Biochemist: The target is a bacterial HEPN AbiU2-like domain-containing protein: MPRGEKKKLFDQPPRVINRWFAIKAIRISRPYIESSLRFYLRIKLTLRERERSLALTSTLNTTIKEFRKLNQSNLEPLKIFFNLSLFFLLAEKDIHAVKIDAITHSDEWKRNLSLRVMLLVIHEWDMSKVAPANKLNEAYEAAGISEELREEMRVAFRKINKAHVKAKHLLAHIRHTTIAHRDADALLQYDVIKKLDTTSVINVAASFYEGADLFTQALPKLILEAGSTRSLLKQHSIFSKELPKSDFTNDADTTSI

The starting design is a 63-residue minibinder: MSLDEILELWREDKGYTDEQFERKLIFAVADFPSKEQLRRLGEAAEALMRHIFSEFGLDDDKY

Structure prediction before any mutation:
């Protein structure tokens, strides 16, 4: 179907001509349909996100309160799991702050800014820094976590890490371009911002939420299993035998640079 | 013209792959994590610490 050859189009069967006109009608109507859809979604998401925002804030406050109590103990596996929970909740708090605007704000620049914030939050979700695999596996062993639950966590982490890697690649292009040219930085920065593909960022965010869904299903189970009497006794026995200061050094801070 | 046919033309005109279109729909309508999932996370943290203090006496909680 030659989209640029109108004379050849009118030589075509009626079905081909009707499809061409349908495509033209779609292209003419698209900006109005998209604006209407953004307005509808803004209302729908604002109502839904209000209740989620309250739940998020309440859960964040509870997690912080309980984590501070836990920090008075030597239950290292639980501290790692609470840190994972808090790291997620802080990231989700930031995404919730901009999520509706990223999709539905009438101002294109505010949509773009919100998308960039979401991308940055997902980029900062680096599981290798928050829960290195060796430390996480040690915590699982010390707490006696079932292999089934460890697998649930691994699946969630794989999906989240895929989103993190995609975010990292998108952001690396932005940083490389803006660092390279001081004299043209403002115009170049504008061009890079305008070229940011909304679909690509939304795809990264969708990947993150697929992993976040699995993560929030698994993490409460993990915390409850690690908090069972049997698990706590196992953790207490292990850490009661180990002295936290068995590694006495004269302080490596003067030469660690 | 059916809704499915219109959506297919829209997707083709935008140049979306099937995966990109599906993921965009997931993000636009996703309710994850839901408020219930978030509540369960907070409840787990609270229940765990309550259990720890009953078993090991770690929380003074300003008693």
């Amino acid at each position: 179907m030659p989209r640029g050859e109108k004379k050849k189009l009118f030589d075509q069967p009626p079905r081909v001509i009707n499809r061409w006109f349908a495509i033209k009608a779609i292209r003419i109507s698209r900006p109005y349909i998209e604006s209407s859809l953004r307005f509808y979604l803004r209302i729908k998401l604002t109502l839904r996100e209000r209740e989620r925002s309250l739940a998020l804030t309440s859960t964040l406050n509870t997690t912080i309160k309980e984590f501070r109590k836990l920090n008075q103990s030597n239950l290292e596996p639980l501290k790692i799991f609470f840190n994972l929970s808090l790291f997620f909740l802080l990231a989700e708090k930031d995404i919730h702050a901009v999520k509706i605007d990223a999709i539905t704000h009438s101002d294109e620049w505010k949509r773009n800014l919100s998308l960039r914030v979401m991308l940055l939050v997902i980029h900062e979700w680096d599981m290798s820094k928050v829960a290195p695999a060796n430390k996480l596996n040690e915590a699982y062993e010390a707490a006696g976590i079932s292999e089934e639950l460890r697998e649930e966590m691994r699946v969630a982490f794989r999906k989240i890490n895929k989103a993190h890697v995609k975010a990292k690649h998108l952001l690396a292009h932005i940083r490389h371009t803006t660092i390279a040219h001081r004299d043209a930085d403002a115009l170049l920065q504008y061009d890079v911002i305008k070229k940011l593909d909304t679909t690509s960022v939304i795809n990264v965010a969708a990947s993150f939420y697929e992993g976040a869904d699995l993560f929030t299903q698994a993490l409460p189970k993990l915390i409850l299993e690690a908090g069972s009497t049997r698990s706590l006794l196992k953790q207490h026995s292990i850490f009661s035998k180990e002295l936290p200061k068995s590694d006495f050094t004269n302080d490596a801070d003067t030469t660690s640079i | 013209m059916s809704l499915d046919e219109i959506l297919e033309l829209w997707r083709e005109d935008k140049g979306y792959t099937d995966e990109q279109f599906e993921r965009k729909l997931i993000f636009a309508v996703a309710d994850f994590p839901s408020k219930e999932q978030l509540r369960r996370l907070g409840e787990a943290a609270e229940a765990l610490m309550r259990h720890i203090f009953s078993e090991f006496g770690l929380d003074d909680d300003k008693y």

Where does it sit?

Structural biologist: Its three helices lie against a largely helical surface. Helix 1 is near target Arg19 and Arg30, helix 2 meets target Ile202 and Tyr209, and the following loop passes target Arg52. Helix 3 runs along a hydrophobic stretch including target Phe82 and Ile223. Every structure and outcome here is computed, not measured.

Biochemist: Binder His51, in helix 3, hydrogen-bonds to target Thr229. Is predicted binding worse with phenylalanine in its place?

Structural biologist: Yes, it is predicted to bind worse, and no reliable pose emerges. Phenylalanine keeps a ring but has no polar side-chain atoms, so losing the hydrogen bond may be the cost.

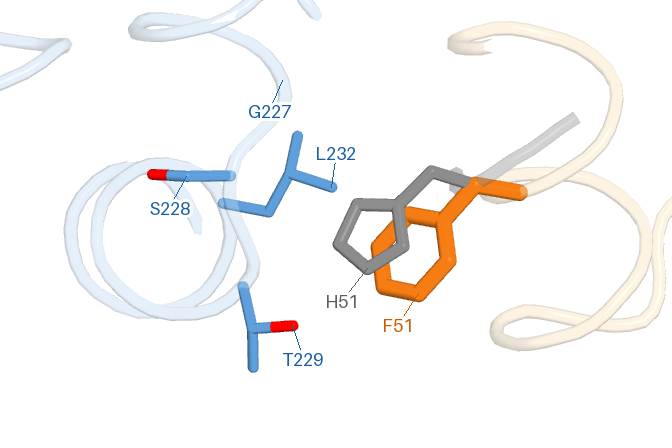
Phenylalanine (orange) in place of binder His51 (gray), with target Gly227, Ser228, Thr229 and Leu232 in blue. In every panel, a dashed line is a polar contact in that particular model; the text follows the consensus of the predictions, so the two can differ.

Biochemist: In helix 1, binder Asp13 forms salt bridges with target Arg27 and Arg30. Is a glutamate mutant predicted to be stronger or weaker?

Structural biologist: Neither, about on par, so the start remains our working design. Glutamate pairs with target Arg30 but not Arg27. Keeping the charge may be enough here.

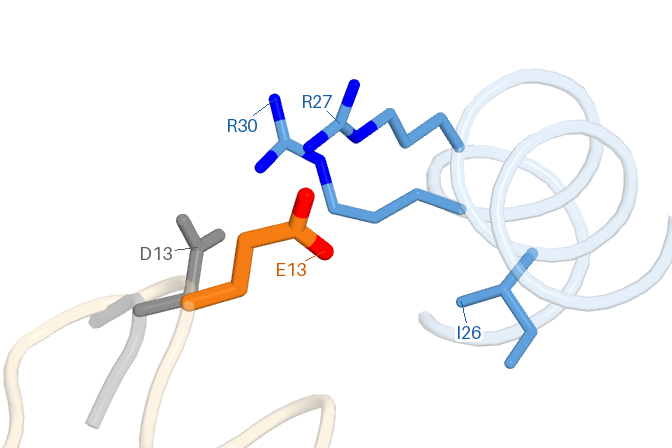
Glutamate in place of binder Asp13 near target Arg27 and Arg30, with the old binder overlaid on the new pose.

Biochemist: Binder Gln37 hydrogen-bonds to target Asp213 and Thr216, while binder Asp59 has no steady contact. Does glycine in place of Gln37, with leucine in place of Asp59, push predicted affinity up or down?

Structural biologist: Down, and the binder's placement becomes uncertain. Glycine removes the hydrogen-bonding side chain and may loosen helix 3, though I can't separate the two replacements.

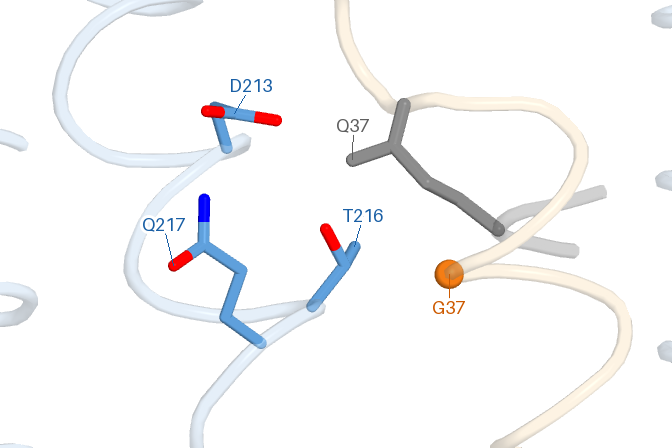
Glycine in place of binder Gln37, with target Asp213, Thr216 and Gln217.

Biochemist: Binder Phe27, in helix 2, nestles among target Ile103, Met118, Ile202 and Tyr209. Is modelled binding worse with asparagine there?

Structural biologist: Yes, worse, with no dependable pose. A small polar amide probably cannot fill the hydrophobic pocket that the ring occupies.

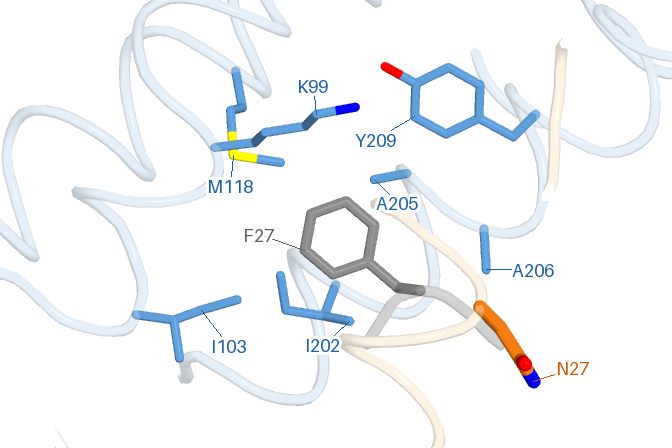
Asparagine in place of binder Phe27, with target Ile103, Met118, Ile202 and Tyr209.

Biochemist: Take histidine in place of binder Ile26, which has no steady partner, and tyrosine in place of Ala45, which touches target Phe82. Stronger or weaker in the prediction?

Structural biologist: Weaker, and the complex is poorly defined. Tyrosine may be too bulky where helix 3 lies close to the target, but the histidine could also contribute.

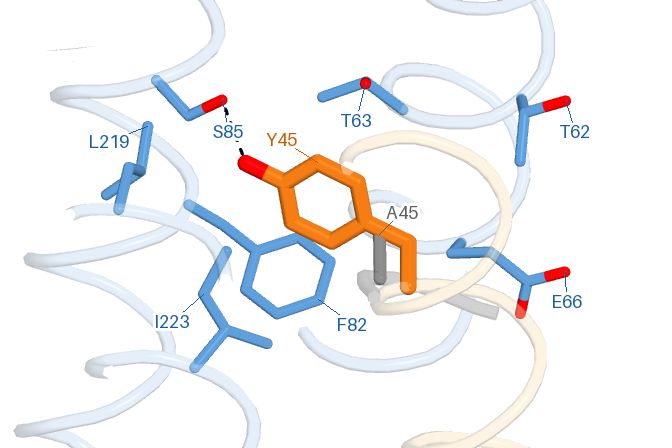
Tyrosine in place of binder Ala45, with target Thr63, Phe82 and Ile223.

Biochemist: Binder Leu38 rests against target Leu56 and has a backbone hydrogen bond with target Thr59. Which way does tryptophan in its place move computed affinity?

Structural biologist: Down, leaving no trustworthy pose. The large indole may not fit where leucine does, which would keep helix 3 from seating.

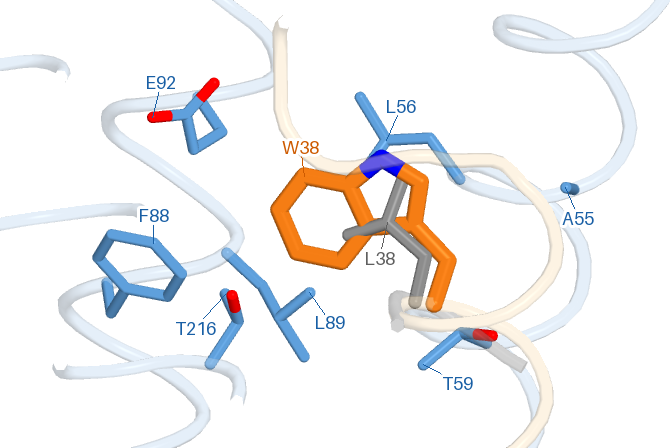
Tryptophan in place of binder Leu38, with target Leu56, Thr59 and Phe88.

Biochemist: Binder Glu12 and Asp31 form salt bridges with target Arg19 and Arg52, respectively. Is predicted binding worse with lysine in place of Glu12 and alanine in place of Asp31?

Structural biologist: Yes, worse, and the pose is uncertain. Both acids are gone and lysine could repel target Arg19, so either replacement might be responsible.

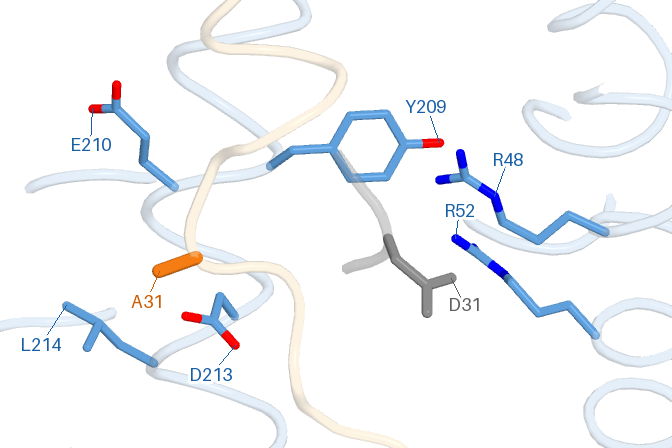
Alanine in place of binder Asp31, overlaid on the earlier pose near target Arg48 and Arg52.

Biochemist: Binder Leu9 lies against target Arg19, Ile23 and Ile26. Is a methionine mutant expected to be stronger or weaker?

Structural biologist: Weaker, without a settled pose. Methionine is more flexible, but the contacts don't really explain why so mild a change hurts.

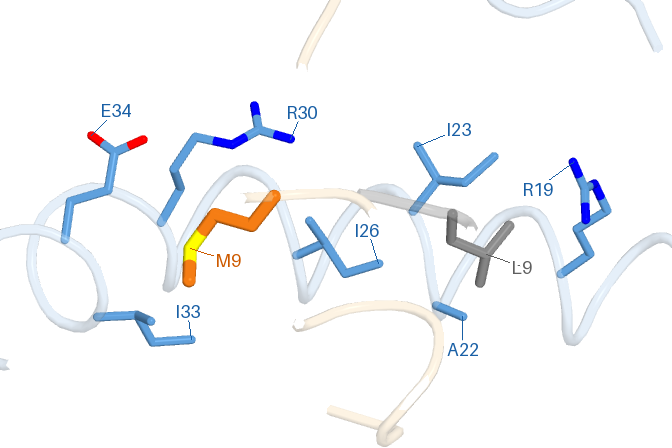
Methionine in place of binder Leu9, overlaid on the earlier pose near target Arg19, Ile23 and Ile26.

Biochemist: In helix 3, binder Leu48 contacts target Leu78, Phe82, Ile223 and Gly227. Does alanine in its place push predicted affinity up or down?

Structural biologist: Up, by a large margin, and this becomes the working design. Alanine only grazes target Ile223, Leu224 and Gly227, and binder Phe56 loses its packing against target Leu232 and Leu233. My inference is that leucine crowds this spot and a methyl group lets the helix sit more comfortably. A side chain can touch a lot and still fit poorly.

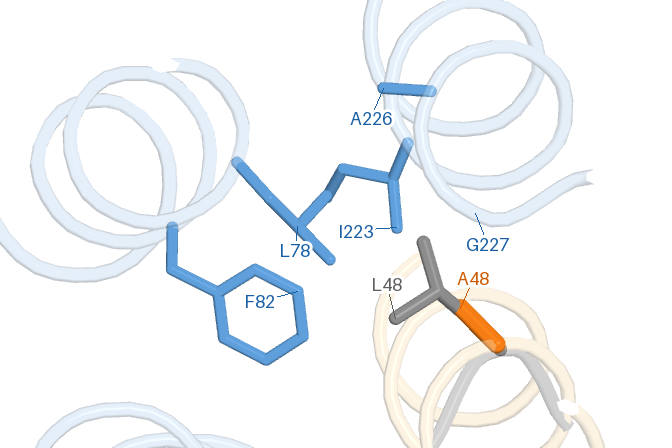
Alanine in place of binder Leu48, with target Leu78, Phe82, Ile223 and Gly227.

Biochemist: Binder Leu9 now touches target Arg19 and Ile26, and binder Asp31 pairs with target Arg52, close to Glu49. Is modelled binding worse with tyrosine in place of Leu9 and glutamate in place of Asp31?

Structural biologist: No, about the same, so neither is kept. The tyrosine finds no steady partner, and the glutamate only brushes target Arg48 and Arg52. The pose shifts: binder Arg23 loses its salt bridge to target Glu210, while binder Ala28 and Val29 gain contacts that may compensate.

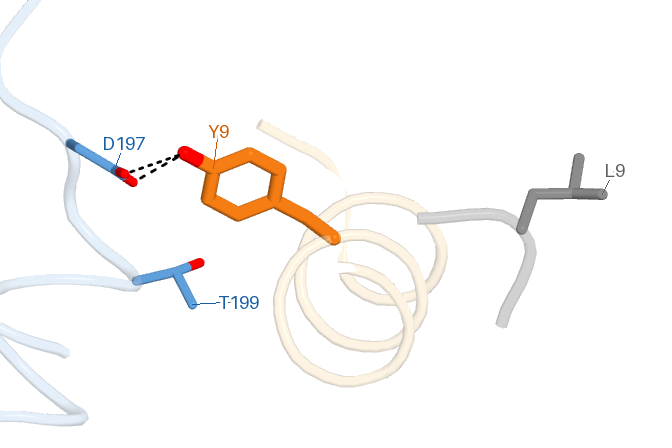
Tyrosine in place of binder Leu9, with target Asp197 and Thr199 and the old binder overlaid on the new pose.

Biochemist: Binder Asp13 pairs with target Arg27 and Arg30. Binder Phe32, in the loop, touches target Asp213 and has a backbone hydrogen bond with Arg52. With valine in place of Asp13 and tyrosine in place of Phe32, is predicted binding stronger or weaker?

Structural biologist: Neither, and the working design stands. Valine lies against target Glu34 and Leu37, and tyrosine against target Tyr209 and Asp213. The added packing may offset the salt bridges lost at binder positions 13 and 31.

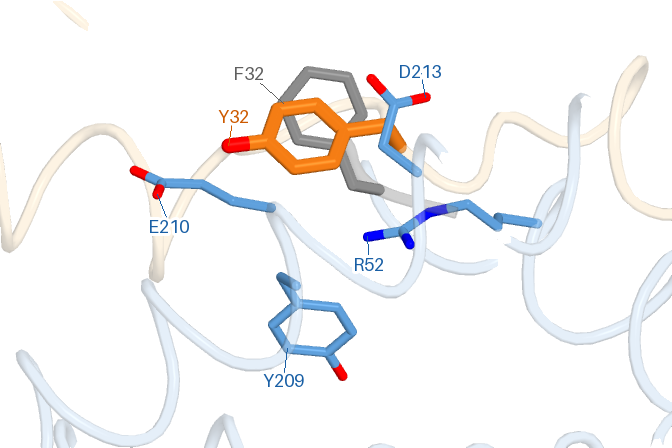
Tyrosine in place of binder Phe32, with target Arg52, Tyr209, Glu210 and Asp213.

Biochemist: Now combine tyrosine in place of that same Phe32 with histidine in place of binder Asp60, which forms a salt bridge with target Lys69. Does computed affinity go up or down?

Structural biologist: Up, and both are carried forward. Tyrosine still touches target Asp213. The histidine, in the binder's tail, both packs and hydrogen-bonds with target Glu66 and Lys69. It may suit that mixed-charge patch better than an acid does, though neither replacement appears alone.

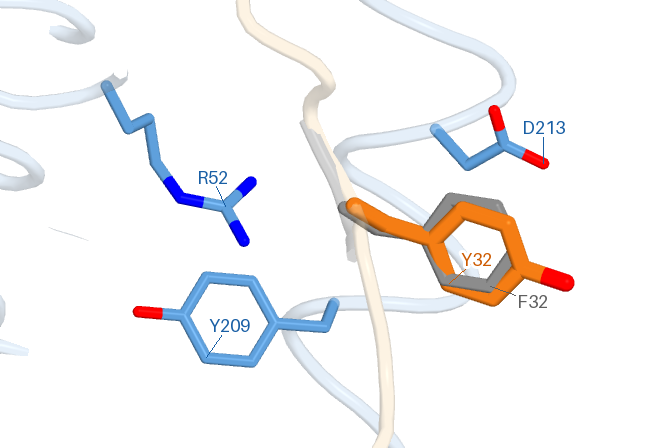
Tyrosine in place of binder Phe32, with target Arg52, Tyr209 and Asp213.

Biochemist: Is predicted binding worse with isoleucine in place of binder Tyr32, which leans on target Asp213?

Structural biologist: No, about the same, and tyrosine stays. Isoleucine keeps that contact and has a backbone hydrogen bond with target Arg52, suggesting that an aromatic ring is dispensable here.

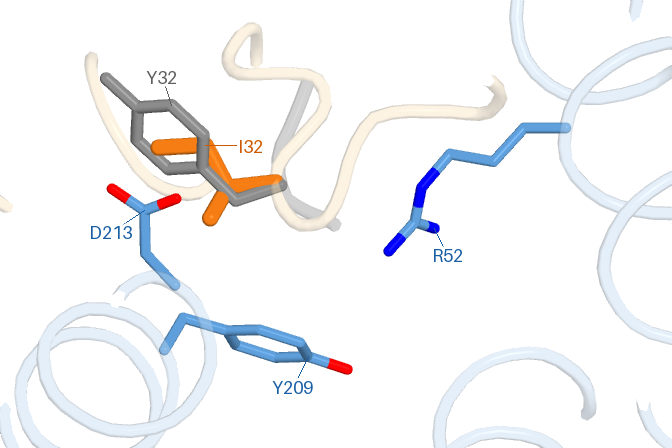
Isoleucine in place of binder Tyr32, with target Arg52, Tyr209 and Asp213.

Biochemist: Binder Lys24, in helix 2, scarcely reaches target Ile202. Is a phenylalanine mutant expected to be stronger or weaker?

Structural biologist: Stronger, and it becomes the working design. The ring packs against target Ile103 and Ile202, a nonpolar surface that probably suits it better than a charged lysine. Helix 1 also changes partners, with binder Ile6 gaining target Tyr40 and Leu41, and binder Trp10 leaving target Arg30 and Ile33.

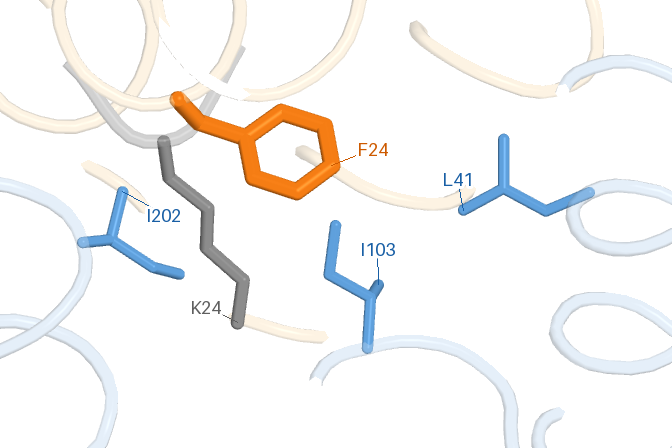
Phenylalanine in place of binder Lys24, with target Leu41, Ile103 and Ile202.

Biochemist: Binder Ile6 touches target Tyr40, Leu41 and Lys44. Binder Glu55 hydrogen-bonds to target Thr229 and touches Leu232. Which way does predicted affinity move with threonine in place of Ile6 and lysine in place of Glu55?

Structural biologist: Neither direction, it seems, so they aren't kept. Threonine still meets target Tyr40 and Leu41, and lysine touches target Thr229 without the hydrogen bond. The remaining packing may suffice.

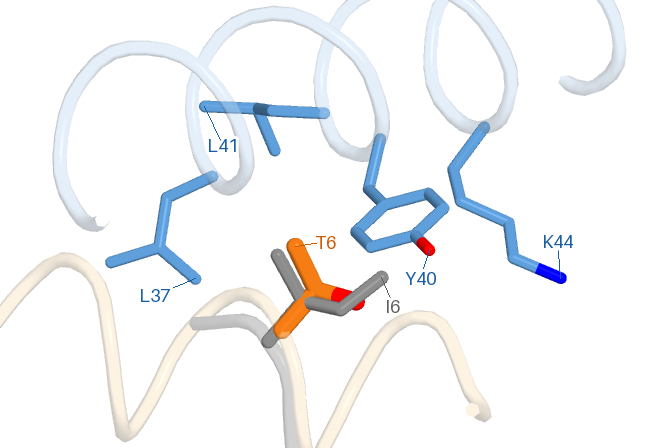
Threonine in place of binder Ile6, with target Tyr40, Leu41 and Lys44.

Biochemist: With binder Phe24 present, Tyr32 contacts target Tyr209 as well as Asp213. Is modelled binding worse with isoleucine in place of Tyr32 in this setting?

Structural biologist: No, again about the same, and tyrosine stays. Isoleucine keeps only target Asp213, but binder Pro33 picks up target Tyr209, perhaps making up the difference.

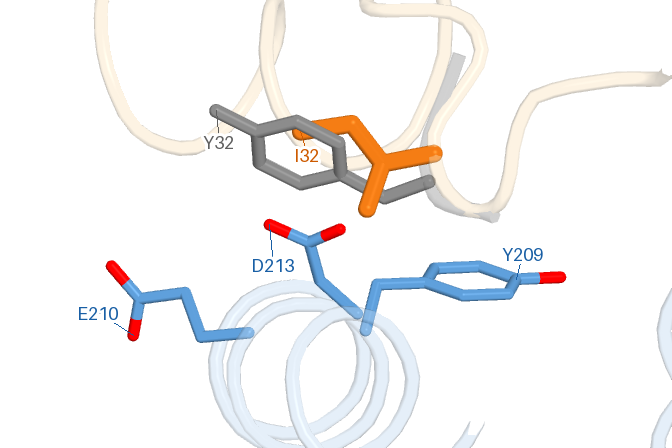
Isoleucine in place of binder Tyr32, with target Tyr209, Glu210 and Asp213.

Biochemist: Binder Val29 meets target Arg48 through packing and a backbone hydrogen bond, while binder Phe56 skims target Phe248 and Ala252. With glutamate in place of Val29 and tyrosine in place of Phe56, is predicted binding stronger or weaker?

Structural biologist: Weaker. Glutamate keeps the backbone bond and gains a salt bridge to target Lys44, and tyrosine just brushes target His236. However, the packing against target Arg48 goes, and binder Leu3 and Ile6 lose contacts. Those losses may outweigh the new bridge, though I can't assign the result to either replacement.

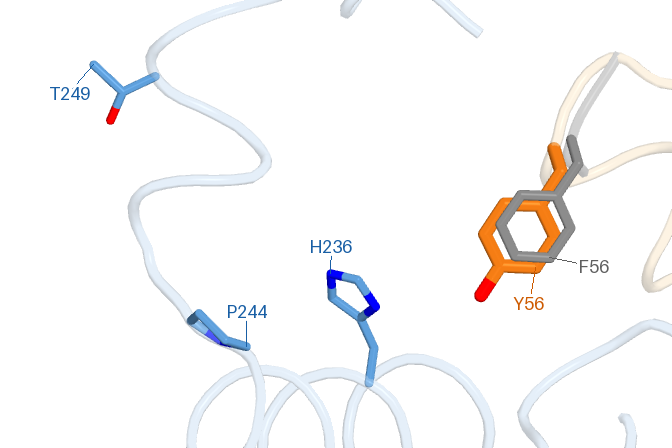
Tyrosine in place of binder Phe56, with target His236, Pro244 and Thr249.

Biochemist: Which design comes out best overall?

Structural biologist: The one with phenylalanine in place of Lys24, tyrosine in place of Phe32, alanine in place of Leu48 and histidine in place of Asp60. Its interface is modelled with confidence, and it is predicted to bind far better than the start: MSLDEILELWREDKGYTDEQFERFLIFAVADYPSKEQLRRLGEAAEAAMRHIFSEFGLDHDKY

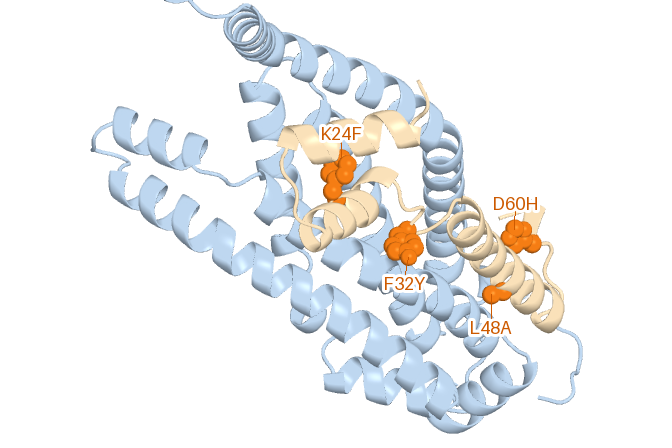
The whole final complex, with the target pale blue, the binder pale orange and side chains that differ from the start as orange spheres.

Biochemist: So what does this target want from a binder?

Structural biologist: The predictions favor hydrophobic rings at binder positions 24 and 27, against target Ile103 and Ile202. Along helix 3 they favor nonpolar side chains of restrained size: alanine at 48 above all, leucine over tryptophan at 38, and possibly alanine at 45.

Around that core they favor hydrogen-bonding groups, such as binder His51 by target Thr229. Binder Gln37 by target Asp213 and Thr216, and binder His60 by target Glu66 and Lys69, fit that picture, though their evidence comes from paired replacements. Binder positions 13 and 32 look tolerant.

The things to avoid are a small polar residue at binder position 27, extra bulk where helix 3 meets target Phe82, and counting on an added salt bridge to make up for lost packing.